Interviewer: A tyrosine stands out among the lysines on a helix of our target, small ribosomal subunit protein bS16 from Buchnera aphidicola subsp. Baizongia pistaciae.

The target sequence is MVKIRLVRLGAKKRPFYKIVIADSRYPRNGKFIEKIGFFKPLLSIKHPPQICINTLRITHWIKNGAIMSKRVKKLVKIHSYINKKIK

The starting minibinder, 82 residues long, is SEEEMEEELLSIFLNEGESPKEQARETAKFVKKYGDSMSEEQKDLLRAYIEVFLDAKGLADEYEEEDTVEELAAIYDEKMQQ

Predicted structure:
Amino acid sequence: MVKIRLVRLGAKKRPFYKIVIADSRYPRNGKFIEKIGFFKPLLSIKHPPQICINTLRITHWIKNGAIMSKRVKKLVKIHSYINKKIK
Amino acid sequence: SEEEMEEELLSIFLNEGESPKEQARETAKFVKKYGDSMSEEQKDLLRAYIEVFLDAKGLADEYEEEDTVEELAAIYDEKMQQ
Repeated sequence: MVKIRLVRLGAKKRPFYKIVIADSRYPRNGKFIEKIGFFKPLLSIKHPPQICINTLRITHWIKNGAIMSKRVKKLVKIHSYINKKIK
Repeated sequence: SEEEMEEELLSIFLNEGESPKEQARETAKFVKKYGDSMSEEQKDLLRAYIEVFLDAKGLADEYEEEDTVEELAAIYDEKMQQ
């Protein structure tokens, strides 16, 4: 089963997440098929985008039966709202 | 007005230049000001936003699925001020 999930990186107090396509049989922090974005919960450094999602790639994988984790679903909703309003 | 509320909500999501303490405080102020005016969709978005940050901070145990957006905003503010 193919899933879209977060992989935690960074230091203990400075988390950074990759949003990845992975087979559910893979270890959570191990092998993955493709990175399609990231999530930076801390903004103390710059004005980079906090949530980045490659919409073409995520749409492709969802159409091919990939299942989003609960956290990924939340991030996609927020990302979609921001993009709709910014124009 | 609804337009003013939507502009303020977008500002929260963009979180430009604010610390977590400031972000949580501004989110709590927003919910207090507009809580009765938000649609269920807007409440769901703001709840998801707060939950993502609480989860990222390792605070998933501090809230329940049944918590309202008002309760979540208060929890978020409380935890970020610590």

How should we read the edits to this binder?

Designer: Structures and outcomes alike are computed, and none has been checked by experiment. Each trial is compared with the parent, the best design so far.

That tyrosine is target Y81, which meets binder helices 1 and 3. Helix 3 also runs past the target's basic R71, K74 and K77 and its nonpolar F39, P41, L75 and I78.

Interviewer: What happens with N15→G/E16→K/V52→D?

Designer: Computed binding goes down sharply, leaving no reliable bound arrangement. In the parent, binder V52 sits against target F39, K74 and L75, while binder N15 touches target L43 and binder E16 has no steady partner. Burying a charge in place of valine is probably costly, though the edits aren't separated.

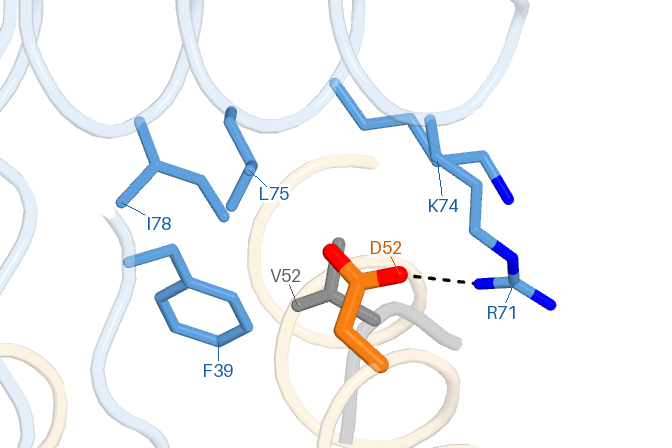
Binder V52→D near target F39, K74 and L75, with the old side chain gray, the new one orange and target residues blue. In every panel, a dashed line is a polar contact in that particular model; some don't hold up in repeat predictions, and the text doesn't count them.

Interviewer: And E6→I/L45→Y/D55→Y?

Designer: Computed binding goes far down, with no dependable placement. The edits remove the acids that pair with target K85 and K74, and put a ring where leucine meets target K77 and Y81. Lost charge pairing or crowding could be responsible.

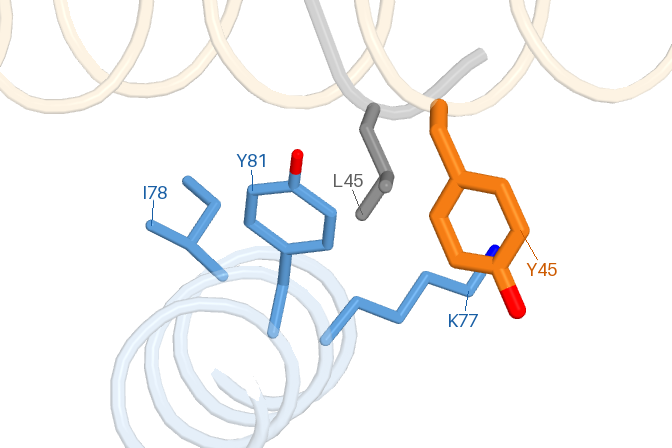
Binder L45→Y, overlaid on the parent, beside target K77, I78 and Y81.

Interviewer: What about E51→L alone?

Designer: That one edit sends computed binding steeply down. Binder E51 lies along target K74 and forms a salt bridge with it. The variant's position is uncertain, but leucine cannot pair charges, which suggests the acid matters.

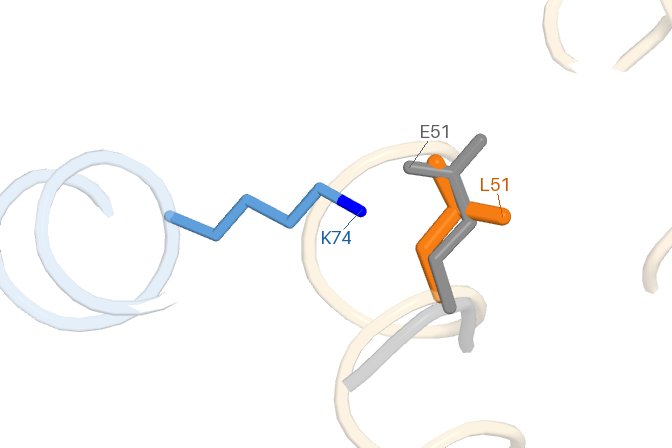
Binder E51→L, overlaid on the parent, beside target K74.

Interviewer: How does L14→F fare?

Designer: Computed binding goes down. Binder L14, in helix 1, only grazes target L43, I82 and I86, and the variant has no convincing docked position. Such light contacts don't explain the loss.

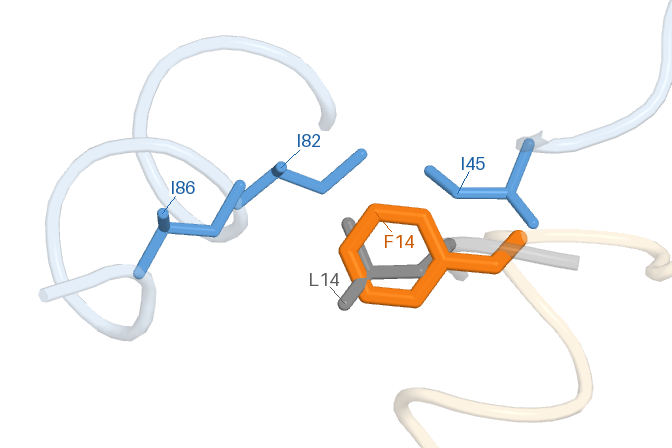
Binder L14→F near target I45, I82 and I86.

Interviewer: And a smaller side chain, L14→A?

Designer: Computed binding also goes down, and the placement is again uncertain. Since both larger and smaller replacements lose, leucine's size may suit this spot, possibly by supporting the binder's own fold.

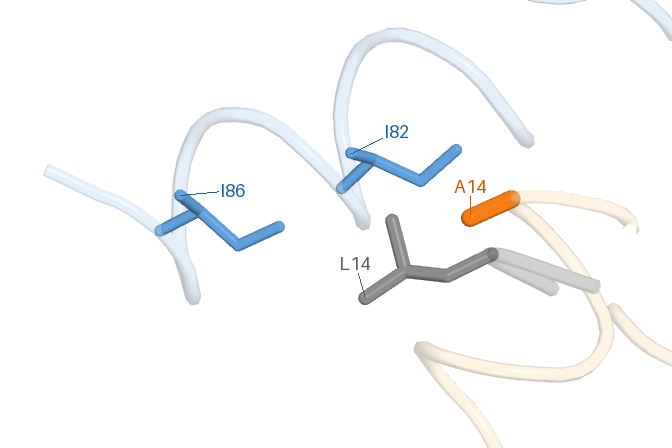
Binder L14→A near target I82 and I86.

Interviewer: What comes of E51→H/V52→Y/D55→Q?

Designer: Computed binding goes down a long way, with no trustworthy complex. Both helix 3 acids that pair with target K74 are gone, and tyrosine may be too large for valine's place by target F39 and L75.

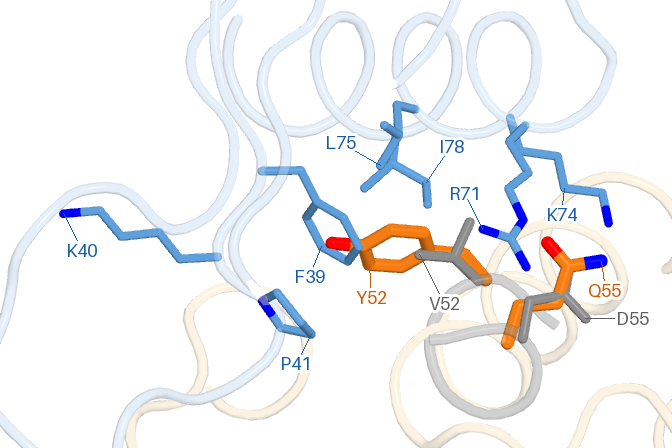
Binder V52→Y/D55→Q, overlaid on the parent, near target F39, R71, K74 and L75.

Interviewer: And G17→Y/E51→Y/A56→Y?

Designer: Computed binding goes down, and the new contacts are unresolved. In the parent, binder G17 has no steady partner, binder E51 pairs with target K74, and binder A56 rests on target P41. Lost charge or added bulk may hurt, though the contacts don't explain why this is milder than E51→L.

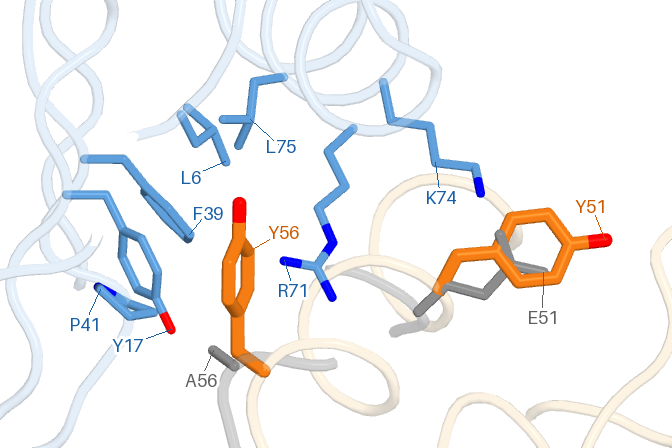
Binder E51→Y/A56→Y near target F39, P41 and K74.

Interviewer: What does L14→I/E16→Y/V52→W do?

Designer: It takes computed binding far down, without a settled fit. Of the three original binder residues, only V52 is firmly in the interface. Tryptophan plausibly overfills its space by target F39 and L75, but the other edits may contribute.

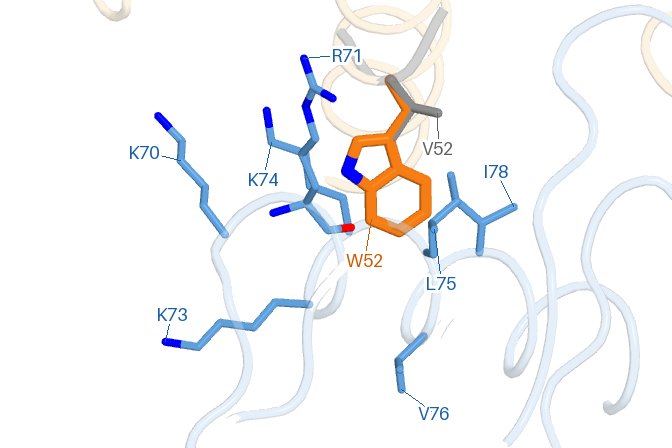
Binder V52→W, overlaid on the parent, near target K74, L75 and I78.

Interviewer: How about E6→R/L10→F/K57→R?

Designer: Computed binding goes down, and no clear arrangement emerges. Binder E6 pairs with target K85, which arginine might repel. Binder L10 lies against target I82 and K85, where a ring could fit poorly, while binder K57 only brushes target L42.

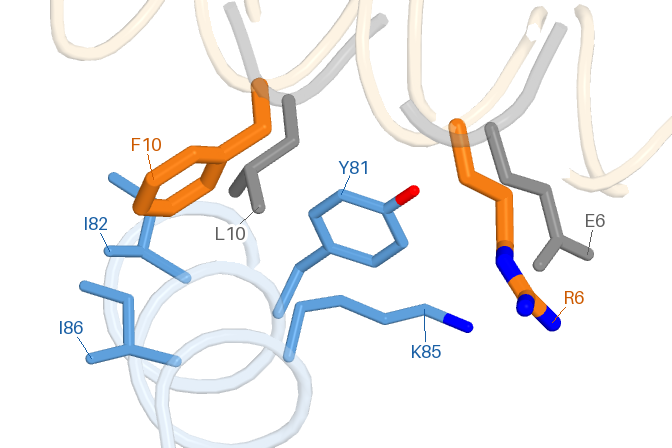
Binder E6→R/L10→F, overlaid on the parent, near target Y81, I82 and K85.

Interviewer: And F53→M?

Designer: Computed binding goes up, and this becomes the parent. The helix 3 phenylalanine touches target F39, P41 and Q50, whereas methionine keeps only P41. Binder D55 also loses its salt bridge to target K74. A flexible chain may settle more easily here, but the contacts don't account for the gain.

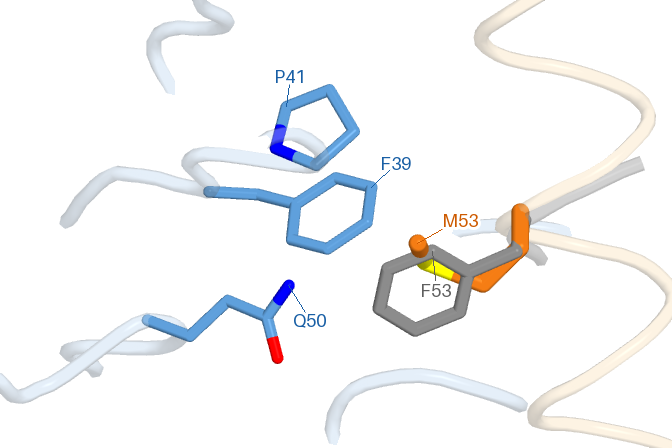
Binder F53→M near target F39, P41 and Q50.

Interviewer: What follows from E51→D/D55→L?

Designer: Computed binding goes down. The shorter acid still pairs with target K74 and adds R71, while the leucine keeps contact with target R71 and adds Y17. However, binder N15 leaves target L43 and binder V52 leaves target K74, so local gains may come at the expense of the wider fit.

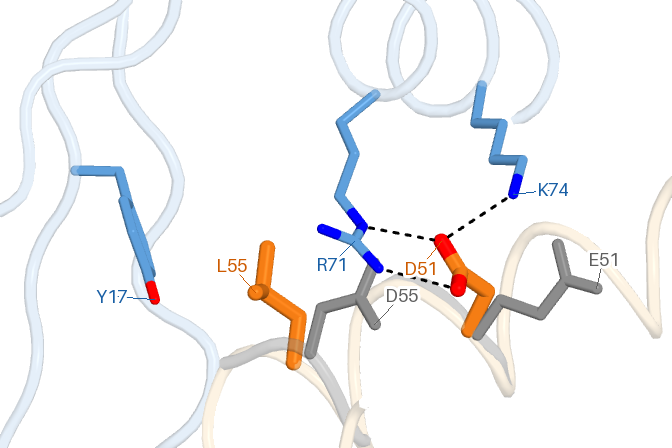
Binder E51→D/D55→L near target Y17, R71 and K74.

Interviewer: What about F13→L/E18→M/L45→V?

Designer: Computed binding goes up, and all three edits carry forward. Binder L13 keeps target Y81 and I82 but gives up I78, while binder V45 trades target K77 for I78 and stays on Y81. Binder position 18 loses a faint touch on target L43.

Elsewhere, binder L10 loses target I82, but binder E6 now hydrogen-bonds to target Y81 and lies against it and K85. Smaller nonpolar side chains may let the helices nest better, though no edit is isolated.

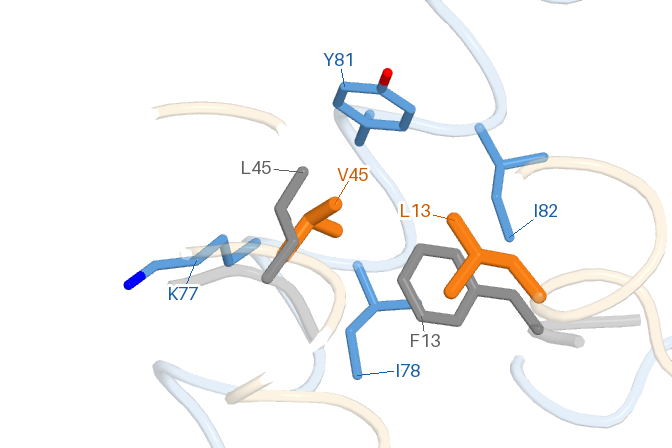
Binder F13→L/L45→V near target K77, I78, Y81 and I82.

Interviewer: And N15→G/E22→I?

Designer: Computed binding goes up, giving a new parent. Binder position 15 only skims the target before and after, and position 22, in helix 2, has no steady contact either way. Yet binder P20, Q23 and M53 all gain contact with target L43. The effect looks indirect, perhaps because glycine lets the loop bend differently or isoleucine adjusts helix 2.

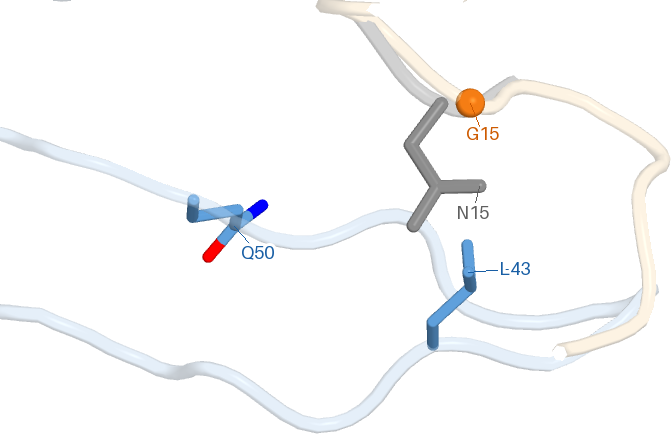
Binder N15→G near target L43 and Q50.

Interviewer: How does L10→Q/E16→Y/D44→Y compare?

Designer: Here computed binding goes down. Binder Q10 keeps target K85 but loses Y81, binder Y44 touches target K77 without the former salt bridge, and binder position 16 stays on target P48. Although binder V45 gains target K77, nonpolar contacts with target L43, I78 and I82 are lost, suggesting a looser fit.

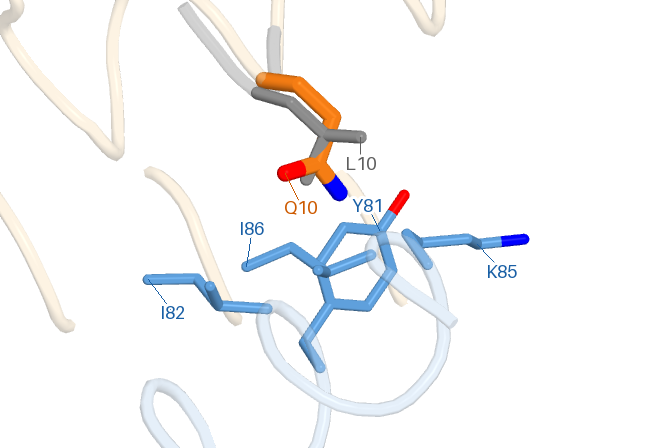
Binder L10→Q near target Y81, I82 and K85.

Interviewer: What happens with L14→D/E16→R/Y76→A?

Designer: Computed binding goes down heavily. Aspartate loses leucine's contact with target I82, arginine stays on target P48, and alanine drops a light touch on target L43. Binder P20, Q23 and M53 also leave that leucine, although binder E6 gains a salt bridge to target K85. A charge probably suits position 14 poorly, but the other edits may share the cost.

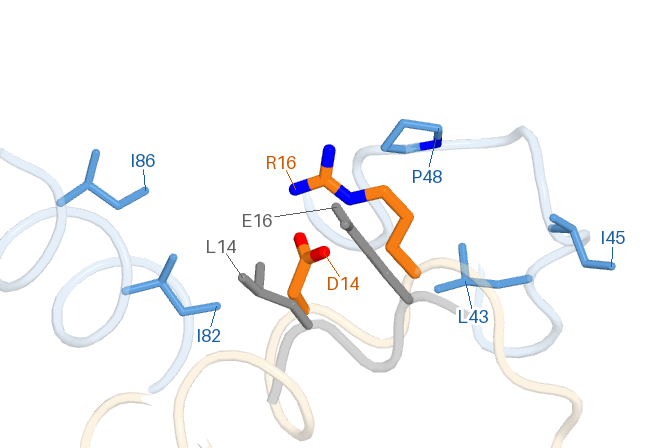
Binder L14→D/E16→R near target L43, P48 and I82.

Interviewer: And E6→F/E41→L/V52→Q?

Designer: Computed binding goes far down, with no credible docking. The edits remove the side chains that hydrogen-bond to target Y81 and pair with target K84. They also put a polar amide where valine meets target F39, L75 and I78. Any of these could hurt.

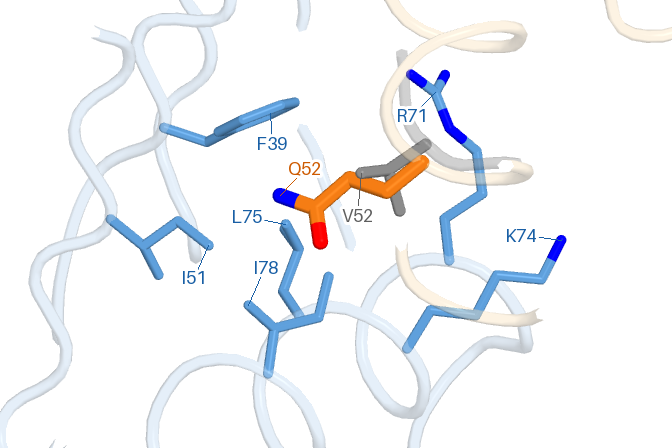
Binder V52→Q, overlaid on the parent, near target F39, L75 and I78.

Interviewer: What about D44→E/Y49→F/A56→M?

Designer: Computed binding goes down sharply. Binder position 44 loses its salt bridge and hardly reaches target K77, while binder F49 retains target I78. Binder M56 meets target Y17 and F39 instead of P41. Binder P20, Q23 and M53 all lose target L43, with P20 moving to target L42. The longer side chains may be shifting the binder.

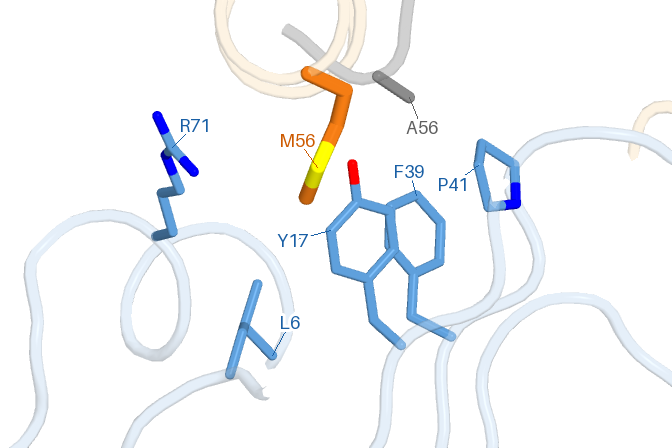
Binder A56→M near target Y17, F39 and P41.

Interviewer: Which design comes out best?

Designer: The one carrying F13→L/N15→G/E18→M/E22→I/L45→V/F53→M. Its computed binding is far above the start's, and its interface is confidently predicted.

Its sequence is SEEEMEEELLSILLGEGMSPKIQARETAKFVKKYGDSMSEEQKDVLRAYIEVMLDAKGLADEYEEEDTVEELAAIYDEKMQQ

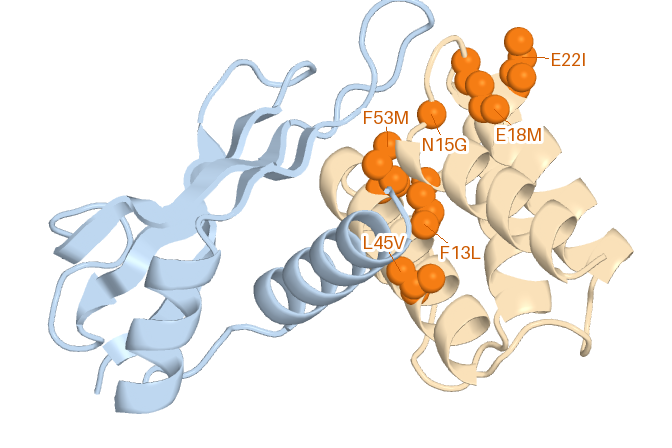
The whole final complex, with the target pale blue, the binder pale orange and side chains that differ from the start as orange spheres.

Interviewer: So what does this target want from a binder?

Designer: The predictions favor a center of modest nonpolar side chains, edged with acids. Binder V52 fits against target F39, L75 and I78, and binder A56 against target P41. Binder L10, L13, L14 and V45 together cover target Y81 and I82.

Around that center, binder E41, D44, E51 and D55 pair with target K84, K77, K74 and R71 respectively, and binder E6 hydrogen-bonds to target Y81. Binder P20, Q23 and the flexible M53 gather around target L43, while binder M18 makes a backbone hydrogen bond with target I45.

Single edits give the firmest support, favoring leucine at binder position 14, glutamate at 51 and methionine over phenylalanine at 53. The grouped edits argue more tentatively against polar or bulky residues at 52, large ones at 56, and removing the acids that face the target's lysines.